# Designing a minibinder against an acyl-ACP dehydratase, one round at a time

Let's begin with the target, a hydroxymyristoyl-ACP dehydratase from Xanthocytophaga. Enzymes of this family remove water from acyl chains during fatty acid synthesis. The sequence shown may be one domain of the protein.

Target sequence: MLINNLYTILQFEHQEKIEVSAQINVSHPIFKGHFPSMPILPGVCMVQLVKELIEEVHPHQTLLTHAGNIKFLSVINPEINDKVKVTIEIRNSDTNTITFTSSISQDQTIVFKFTGQLQNI

The binder was a 63-residue minibinder.

Starting design: DDNVTIEDVKEEAEGFSEEYVEENIKLGNELMAKLTKKRKIKIIKALIKSGKGKAEVSDEEEQ

Backbone model:
């Protein structure tokens, strides 16, 4: 669980889209190993954040059943900029399945894009 | 066994510590347990490469 550990949620809105502002905890131990000379947010942590945010509004444990496009467009150094904005659009959902698109940005620049499908466990 | 191993991603692992690569493999296998091994390998390669630059995986090109 990365929320309230690696990330602190600053603002959470869910009108038609999930729109979240979060702060990266630059003091988190993960940055000791990744990397000793310069903290870089791991790509897997971006994927996991999107999943956890979807699970905030869809309160079931899920697993990815489809990972469509995943794009890491820039590295994130939380010592330079520790703020991220996450936007998630639920494209389709049924009883057990959620199809979504998402992006993470810093200062209006998209750094990560991720399209996929989650299924209830 | 559908889990990705370090042998599956050895070229992408060059230039990274073993701990970094192993953690990406472990977390990737857990997160993507329902995906095919072939798909997990593509994504875990991108997860590893994202630590130093741009990386991407397109939708199933099958396409």
């Amino acid at each position: 669980m990365l929320i309230n550990n690696l990330y602190t949620i600053l603002q959470f809105e869910h009108q038609e889209k999930i729109e979240v502002s979060a702060q990266i905890n630059v003091s988190h131990p993960i940055f000791k190993g990744h990397f000793p000379s310069m903290p870089i947010l791991p790509g897997v942590c971006m994927v996991q954040l999107v999943k956890e945010l979807i699970e905030e509004v869809h309160p079931h444990q899920t697993l990815l059943t489809h990972a469509g496009n995943i794009k890491f467009l820039s590295v994130i150094n939380p010592e330079i900029n520790d703020k991220v904005k996450v936007t998630i659009e639920i494209r389709n959902s049924d009883t057990n399945t959620i199809t979504f698109t998402s992006s993470i940005s810093q200062d209006q620049t998209i750094v990560f894009k991720f399209t996929g499908q989650l299924q209830n466990i | 066994d559908d889990n990705v191993t370090i042998e599956d991603v050895k070229e992408e692992a060059e230039g990274f510590s073993e701990e970094y690569v192993e953690e990406n493999i472990k977390l990737g296998n857990e997160l993507m347990a329902k995906l095919t091994k072939k798909r997990k390998i593509k994504i875990i390669k991108a997860l590893i490469k994202s630590g130093k630059g741009k990386a991407e995986v397109s939708d199933e090109e099958e396409q």

Everything that follows, structures and outcomes alike, was computed; nothing has been tested at the bench.

The site on the target had three parts. A helix offered Val44, Val47 and Lys51, and a strand running from Leu63 to Phe72 offered both side chains and an open backbone edge. Nearby loops added His34, Phe35 and Leu73. The binder laid helix 2 along the target's helix, with Leu27 on Val44 and Leu31 on Val47 and Lys51. From helix 3, Leu47 reached Val44 and Phe72, while Ile43 met Ile70. Binder residues Ala55 and Val57 paired backbone to backbone with target Phe72 and Ile70.

## Round 1: Leu27Phe and Asp59Val

Leu27, in helix 2, packed on target Val44. Asp59, in a loop near the binder's end, hydrogen-bonded to His66 and Asn69 and touched Gly68. With both replacements, the design was predicted to bind better than the start, and it became the best design so far. Phe27 now covered Val44, Val47 and Gln48, while Val59 paired with Gly68 through its backbone. The larger aromatic surface probably helped on this nonpolar helix, though the round could not separate the two replacements.

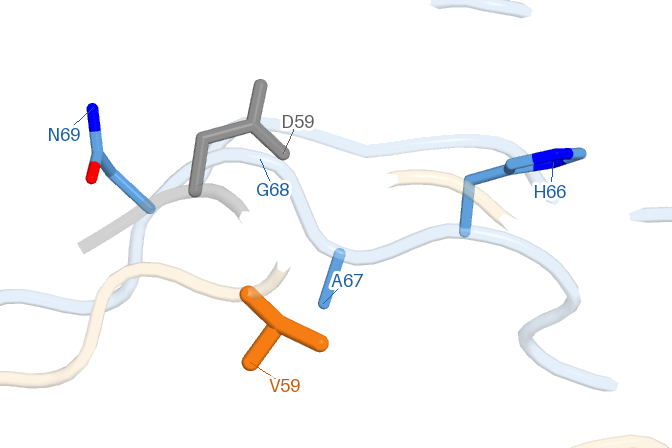
Asp59Val beside target residues His66, Ala67, Gly68 and Asn69, with the old side chain in gray, the new one in orange and the target in blue. Throughout, dashed lines are the polar contacts of just the one model drawn; only those that persist from model to model count as bonds in the text.

## Round 2: Leu47Asp and Glu61Thr

Leu47, in helix 3, sat against target Val44 and Phe72. Glu61, in the tail loop, rested on His66. This pair was predicted to bind far more weakly, so the best design so far stayed in place. The model could no longer place either new residue with confidence. A likely reason is that Asp47 brought negative charge to a greasy pocket, although the loss of Glu61 may have contributed.

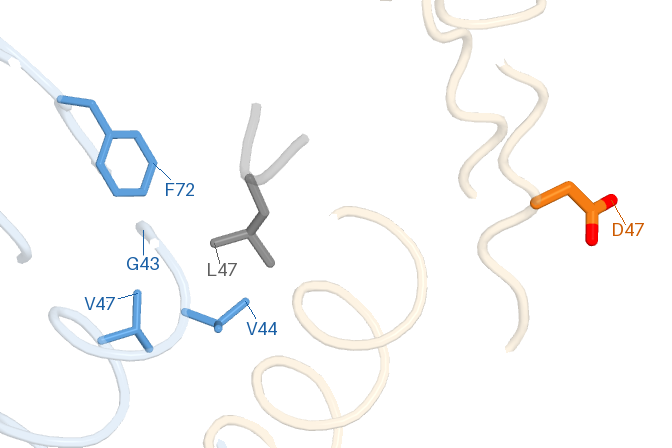
Leu47Asp, with the variant laid onto the earlier design's pose, near target Gly43, Val44, Val47 and Phe72.

## Round 3: Ala46Lys and Glu61Ala

Ala46, also in helix 3, only grazed target Phe72, and Glu61 again lay on His66. The combination was computed to be strongly unfavorable and was not carried forward. Confidence in the binding pose was lost here too. Lysine is long and charged, which may have suited the neighborhood of Phe72 poorly, but Glu61 had changed as well.

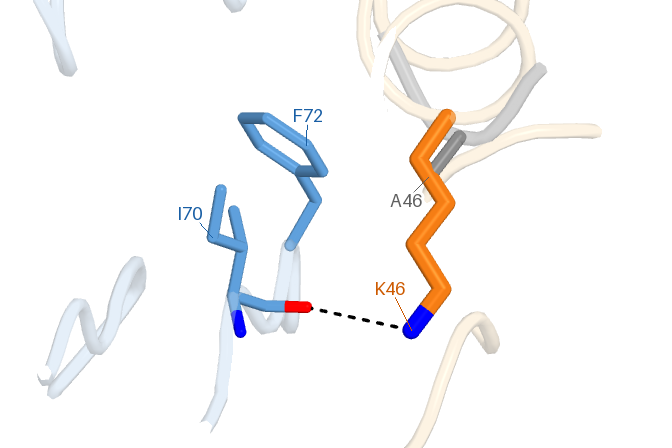
Ala46Lys near target Ile70 and Phe72.

## Round 4: Gly51Arg and Ala55Leu

Gly51, at the end of helix 3, came close to target His34, Phe35 and Ile40 without firm contact. Ala55, in the binder's strand, paired with Phe72 and packed on it. The double replacement underperformed in silico, and the best design so far was kept. Arg51 did pack on Phe35 and Ile40, and Leu55 kept its predecessor's contacts, but neighboring Lys54 let go of Leu73. Perhaps a charged arginine gained little from such nonpolar partners.

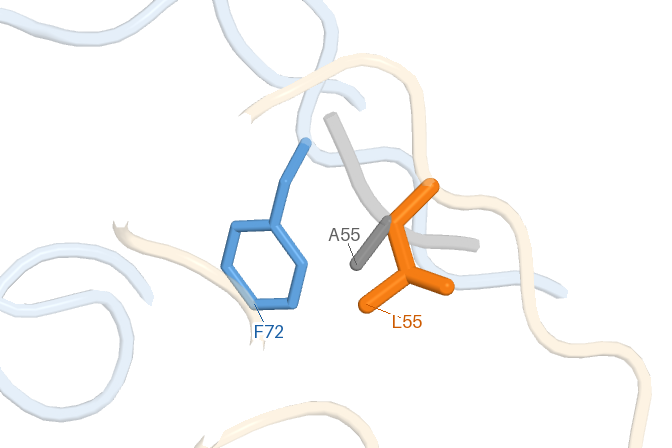
Ala55Leu against target Phe72.

## Round 5: Ala33Asp and Val57Asn

Ala33, in the loop after helix 2, lay near target Leu63. Val57, in the strand, both paired with Ile70 and packed on it. Predicted affinity was lower with these replacements, and they were dropped. Asn57 held no lasting contact with the target, and the nearby backbone pairing of Val59 with Gly68 disappeared too. Polar asparagine was probably a poor substitute for valine beside Ile70, while Asp33 put a charge near a leucine.

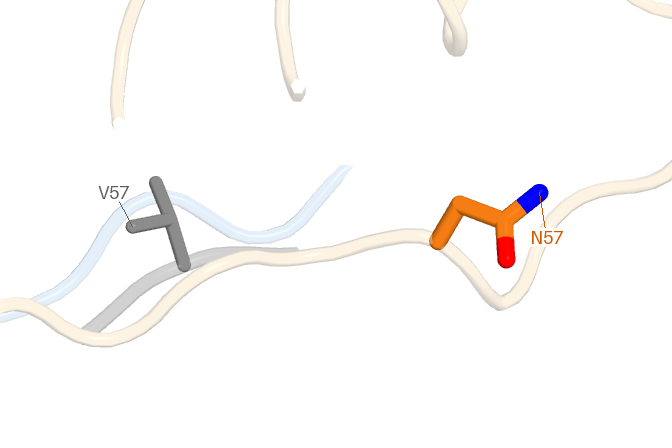
Val57Asn, with the old binder laid onto the new pose and no target residue close enough to be drawn.

## Round 6: Leu35Ile and Leu47Met

Leu35, in the loop leading to helix 3, packed on target Thr65, and Leu47 on Val44 and Phe72. This version was predicted to bind more weakly, leaving the best design so far unchanged. Yet Ile35 reached Leu64, Thr65 and His66, and Met47 touched more of the pocket than leucine had. Phe27 did lose Val47, but the contacts as a whole do not explain the result.

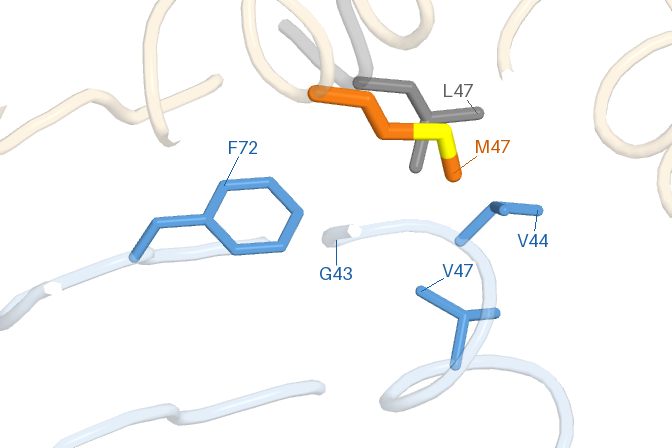
Leu47Met near target Gly43, Val44, Val47 and Phe72.

## Round 7: Glu56Trp and Ser58Lys

Glu56, in the strand, packed on target Lys71. Ser58, just beyond it, hydrogen-bonded to Asn69. The modelled affinity hardly moved, and the replacements were not adopted. Trp56 still lay on Lys71, whereas Lys58 merely came near Gly68 and Asn69. An acid can suit a lysine through charge and a tryptophan through its broad aromatic face, which may be why so little changed.

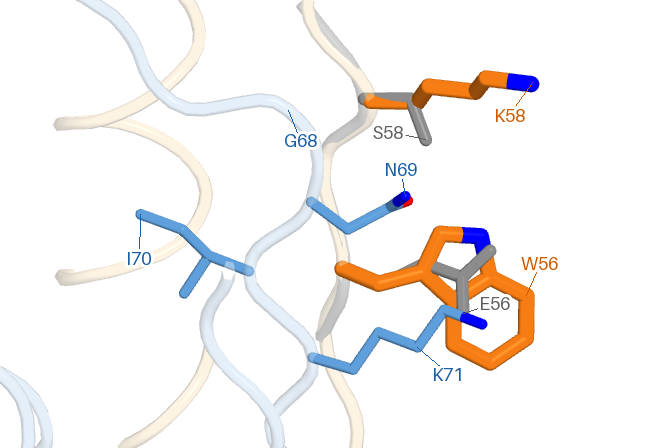
Glu56Trp and Ser58Lys near target Gly68, Asn69, Ile70 and Lys71.

## Round 8: Ala33Pro and Val59Asp

Ala33 still sat near target Leu63 without real packing, and Val59 paired with Gly68 through its backbone. The second replacement restored the starting residue at 59. Together they outperformed the best design so far in silico and took its place. Pro33 now packed on Leu63. Asp59 kept the backbone pairing and also touched Gly68, while the side chain of Arg39 regained a hydrogen bond to the backbone of Ala67. Proline's extra nonpolar surface may have helped beside Leu63, but the credit remains shared.

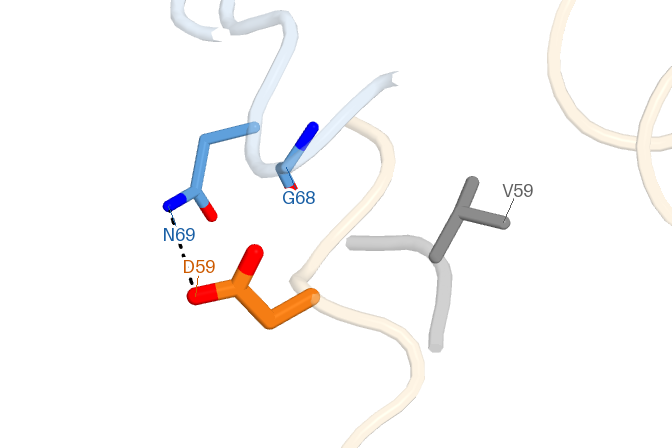
Val59Asp near target Gly68 and Asn69, with the old binder laid onto the new pose.

## Round 9: Asn24His and Leu31Met

Asn24, in helix 2, skirted target Val44. Leu31, at that helix's end, packed on Lys51 and Leu64 and paired with Leu64 through its backbone. The result was computed to be unfavorable, so neither replacement was kept. His24 now packed on Val44, and Met31 held every old contact while adding Val47. Nothing in those contacts accounts for the drop.

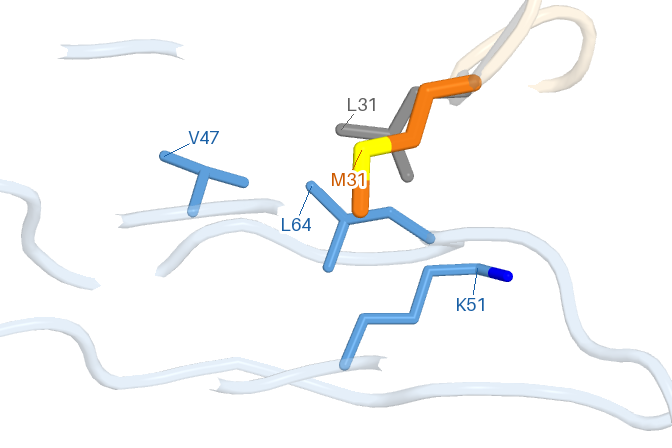
Leu31Met near target Val47, Lys51 and Leu64.

## Round 10: Met32Ile and Asp59Thr

Met32, in the loop after helix 2, packed on target Leu64. Asp59 paired with Gly68 and packed on it. Predicted affinity was much lower, and the best design so far stood. Ile32 stayed on Leu64, and Thr59 kept the pairing and gained a side-chain hydrogen bond to the backbone of Ala67. Elsewhere, Leu35 left Thr65, Ile43 left Ile70 and Arg39 lost its bond to Ala67. Those losses may explain the fall, but not which replacement caused it.

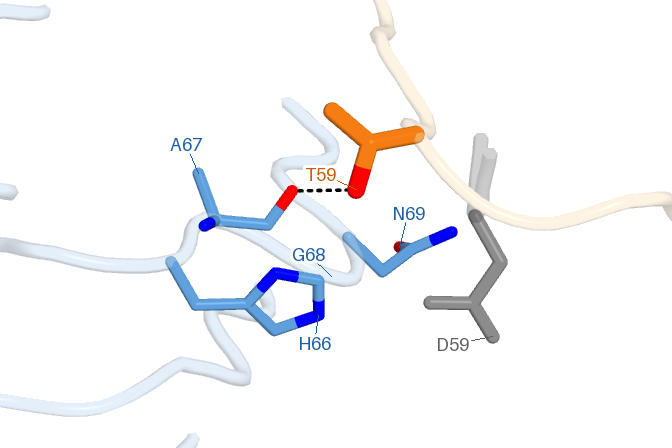
Asp59Thr near target His66, Ala67, Gly68 and Asn69.

## Round 11: Phe27Leu and Lys54Glu

Phe27 covered target Val44, Val47 and Gln48. Lys54, in the loop before the strand, packed on Leu73. This pair was predicted to bind worse and was set aside. Leu27 touched only Val44, while Glu54 stayed on Leu73. The smaller side chain's lost coverage is a plausible cause, though the reversed charge at 54 could have mattered as well.

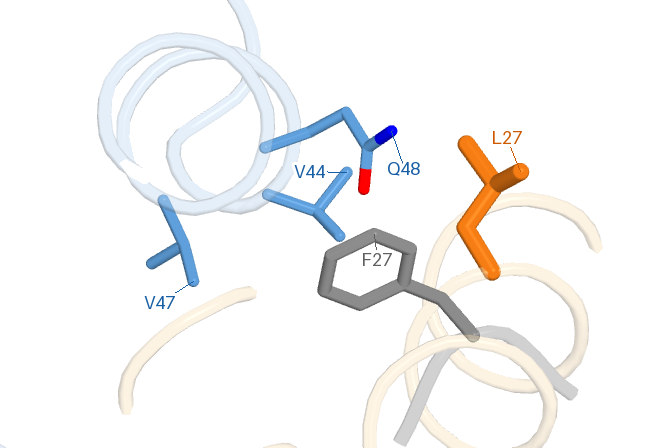
Phe27Leu near target Val44, Val47 and Gln48.

## Round 12: Phe27Tyr and Leu47Pro

Phe27 had the same three partners, and Leu47 still packed on target Val44 and Phe72. The pair underperformed in silico by a wide margin, and the best design so far remained. The model gave no trustworthy placement for either new residue. Proline commonly disrupts a helix, and position 47 lies in one, so that is the likelier culprit; the effect of Tyr27 stays unresolved.

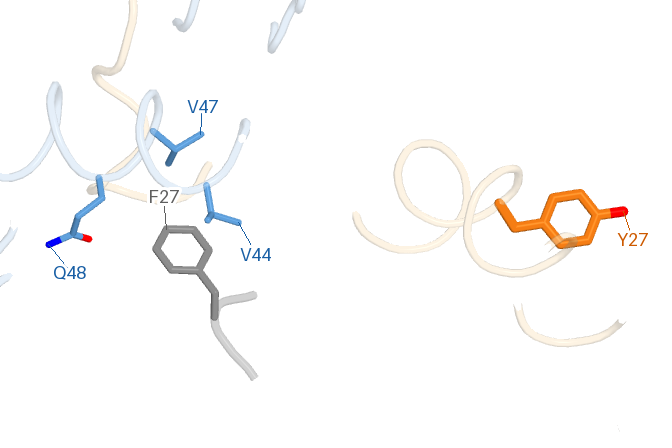
Phe27Tyr near target Val44, Val47 and Gln48, with the variant laid onto the earlier design's pose.

## Round 13: Glu23Ile and Lys54Glu

Glu23, in helix 2, had no lasting contact with the target, and Lys54 packed on Leu73. Together, the replacements were predicted to bind far worse and were rejected. Ile23 found no partner either, and Glu54 still met Leu73. The contacts offer no explanation.

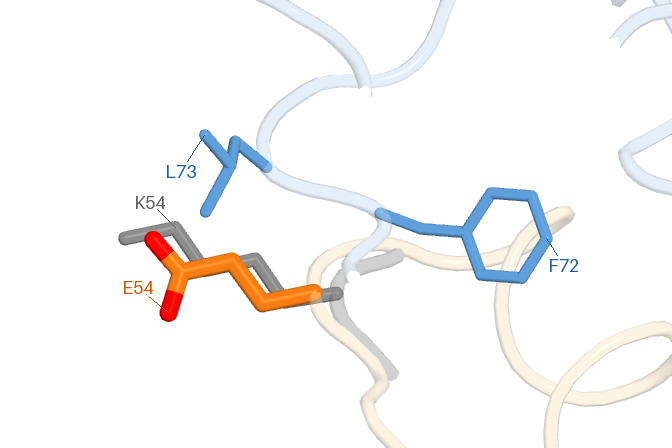
Lys54Glu near target Phe72 and Leu73.

## Round 14: Asn24His and Phe27Leu

Asn24 again skirted target Val44, while Phe27 covered Val44, Val47 and Gln48. The design was computed to be highly unfavorable, and the best design so far held. His24 packed on His34 and Val44, but Leu27 kept only Val44, and Leu31 lost Lys51 and Leu64. The shrunken nonpolar cover on the target's helix probably contributed.

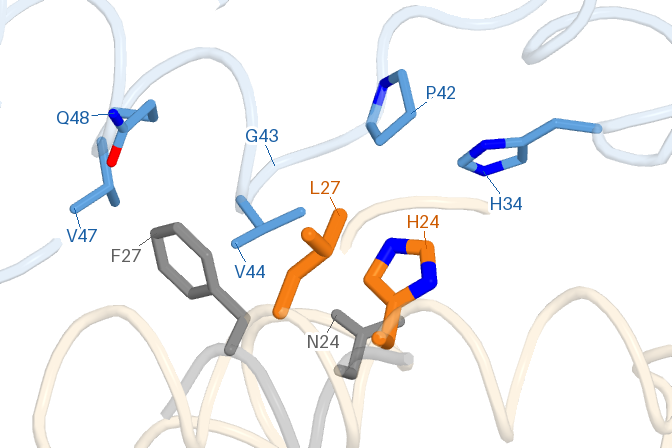
Phe27Leu and Asn24His near target His34, Pro42, Gly43, Val44, Val47 and Gln48.

## Round 15: Ser50Phe and Ala55Tyr

Ser50, in helix 3, packed on target Phe72, and Ala55 paired with that same residue through its backbone. Predicted binding was far weaker, so both replacements were discarded. No reliable pose remained for either one. Two bulky aromatics in place of two small residues were probably too much to fit around Phe72.

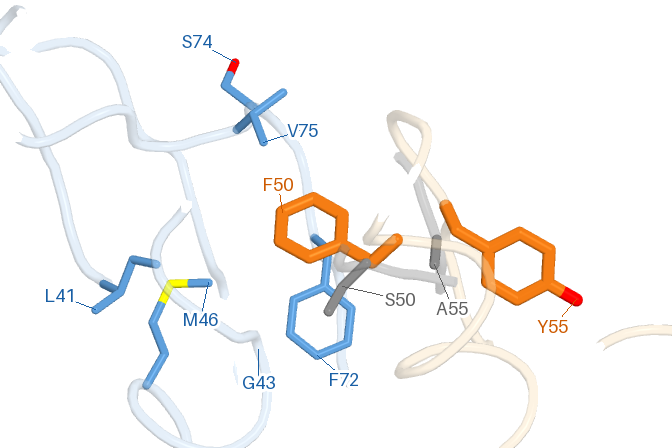
Ser50Phe and Ala55Tyr near target Leu41, Gly43, Met46, Phe72, Ser74 and Val75.

## Round 16: Phe27Leu and Leu31Ile

Phe27 lay across target Val44, Val47 and Gln48, with Leu31 on Lys51 and Leu64. This combination was predicted to bind more weakly and was not retained. Leu27 kept only Val44. Ile31 gained Val47 and Gln48, held Leu64 and lost Lys51. Reduced aromatic cover at 27 again fits the outcome, without proving the cause.

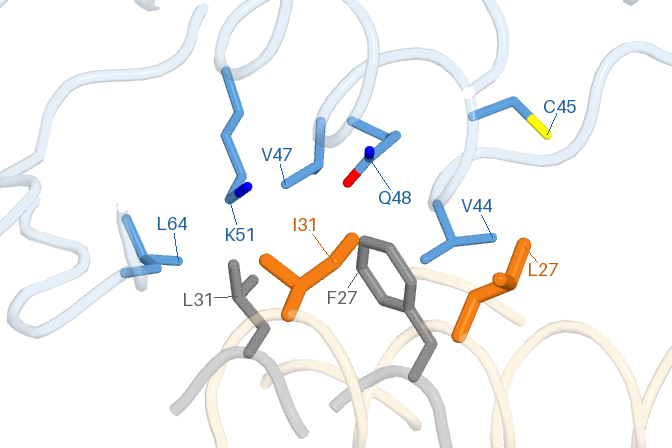
Leu31Ile and Phe27Leu near target Val44, Cys45, Val47, Gln48, Lys51 and Leu64.

## The design that came through

The overall best was the design from round 8. It differed from the start only by Phe27 and Pro33, and it was predicted to bind far better.

Final design: DDNVTIEDVKEEAEGFSEEYVEENIKFGNELMPKLTKKRKIKIIKALIKSGKGKAEVSDEEEQ

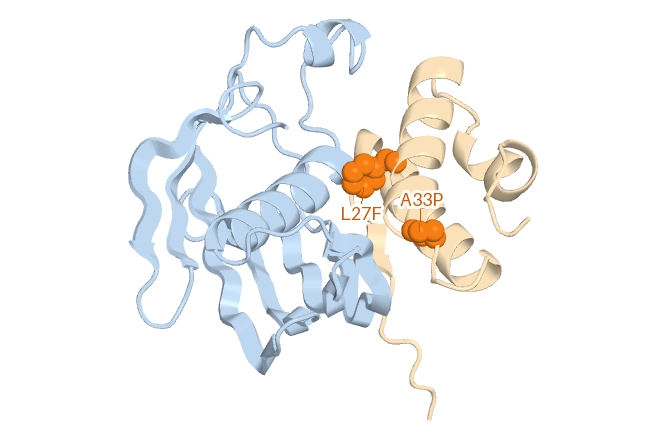
The whole final complex, with the target in pale blue, the binder in pale orange and the side chains that differ from the start as orange spheres.

## What this target wants from a binder

The predictions favor a broad nonpolar side chain at binder position 27, against target Val44 and Val47. Phenylalanine arrived in an improved design, and all three returns to leucine scored worse, each with a companion replacement. Position 47 needs a nonpolar residue that suits a helix: aspartate and proline coincided with heavy predicted losses, and even methionine came with a smaller one. Leucine is the best supported choice at 31.

Proline at 33 is favored beside Leu63, and aspartate at 59 beside Gly68, though they arrived together. Valine at 59 also appeared in an improved design, so aspartate is not a strict requirement.

Along the target's strand, the binder should preserve its backbone pairing with Phe72 and Ile70. That favors valine at 57 and small residues at 50 and 55. Position 56 looks more tolerant.

The main things to avoid are charge or a helix breaker in the pocket formed by Val44 and Phe72, and bulky aromatics crowded around Phe72. Glutamate at 54 is also best avoided, since both designs carrying it were predicted to be worse. Changes to Glu61 call for caution, because both appeared in designs with large predicted losses, though never alone.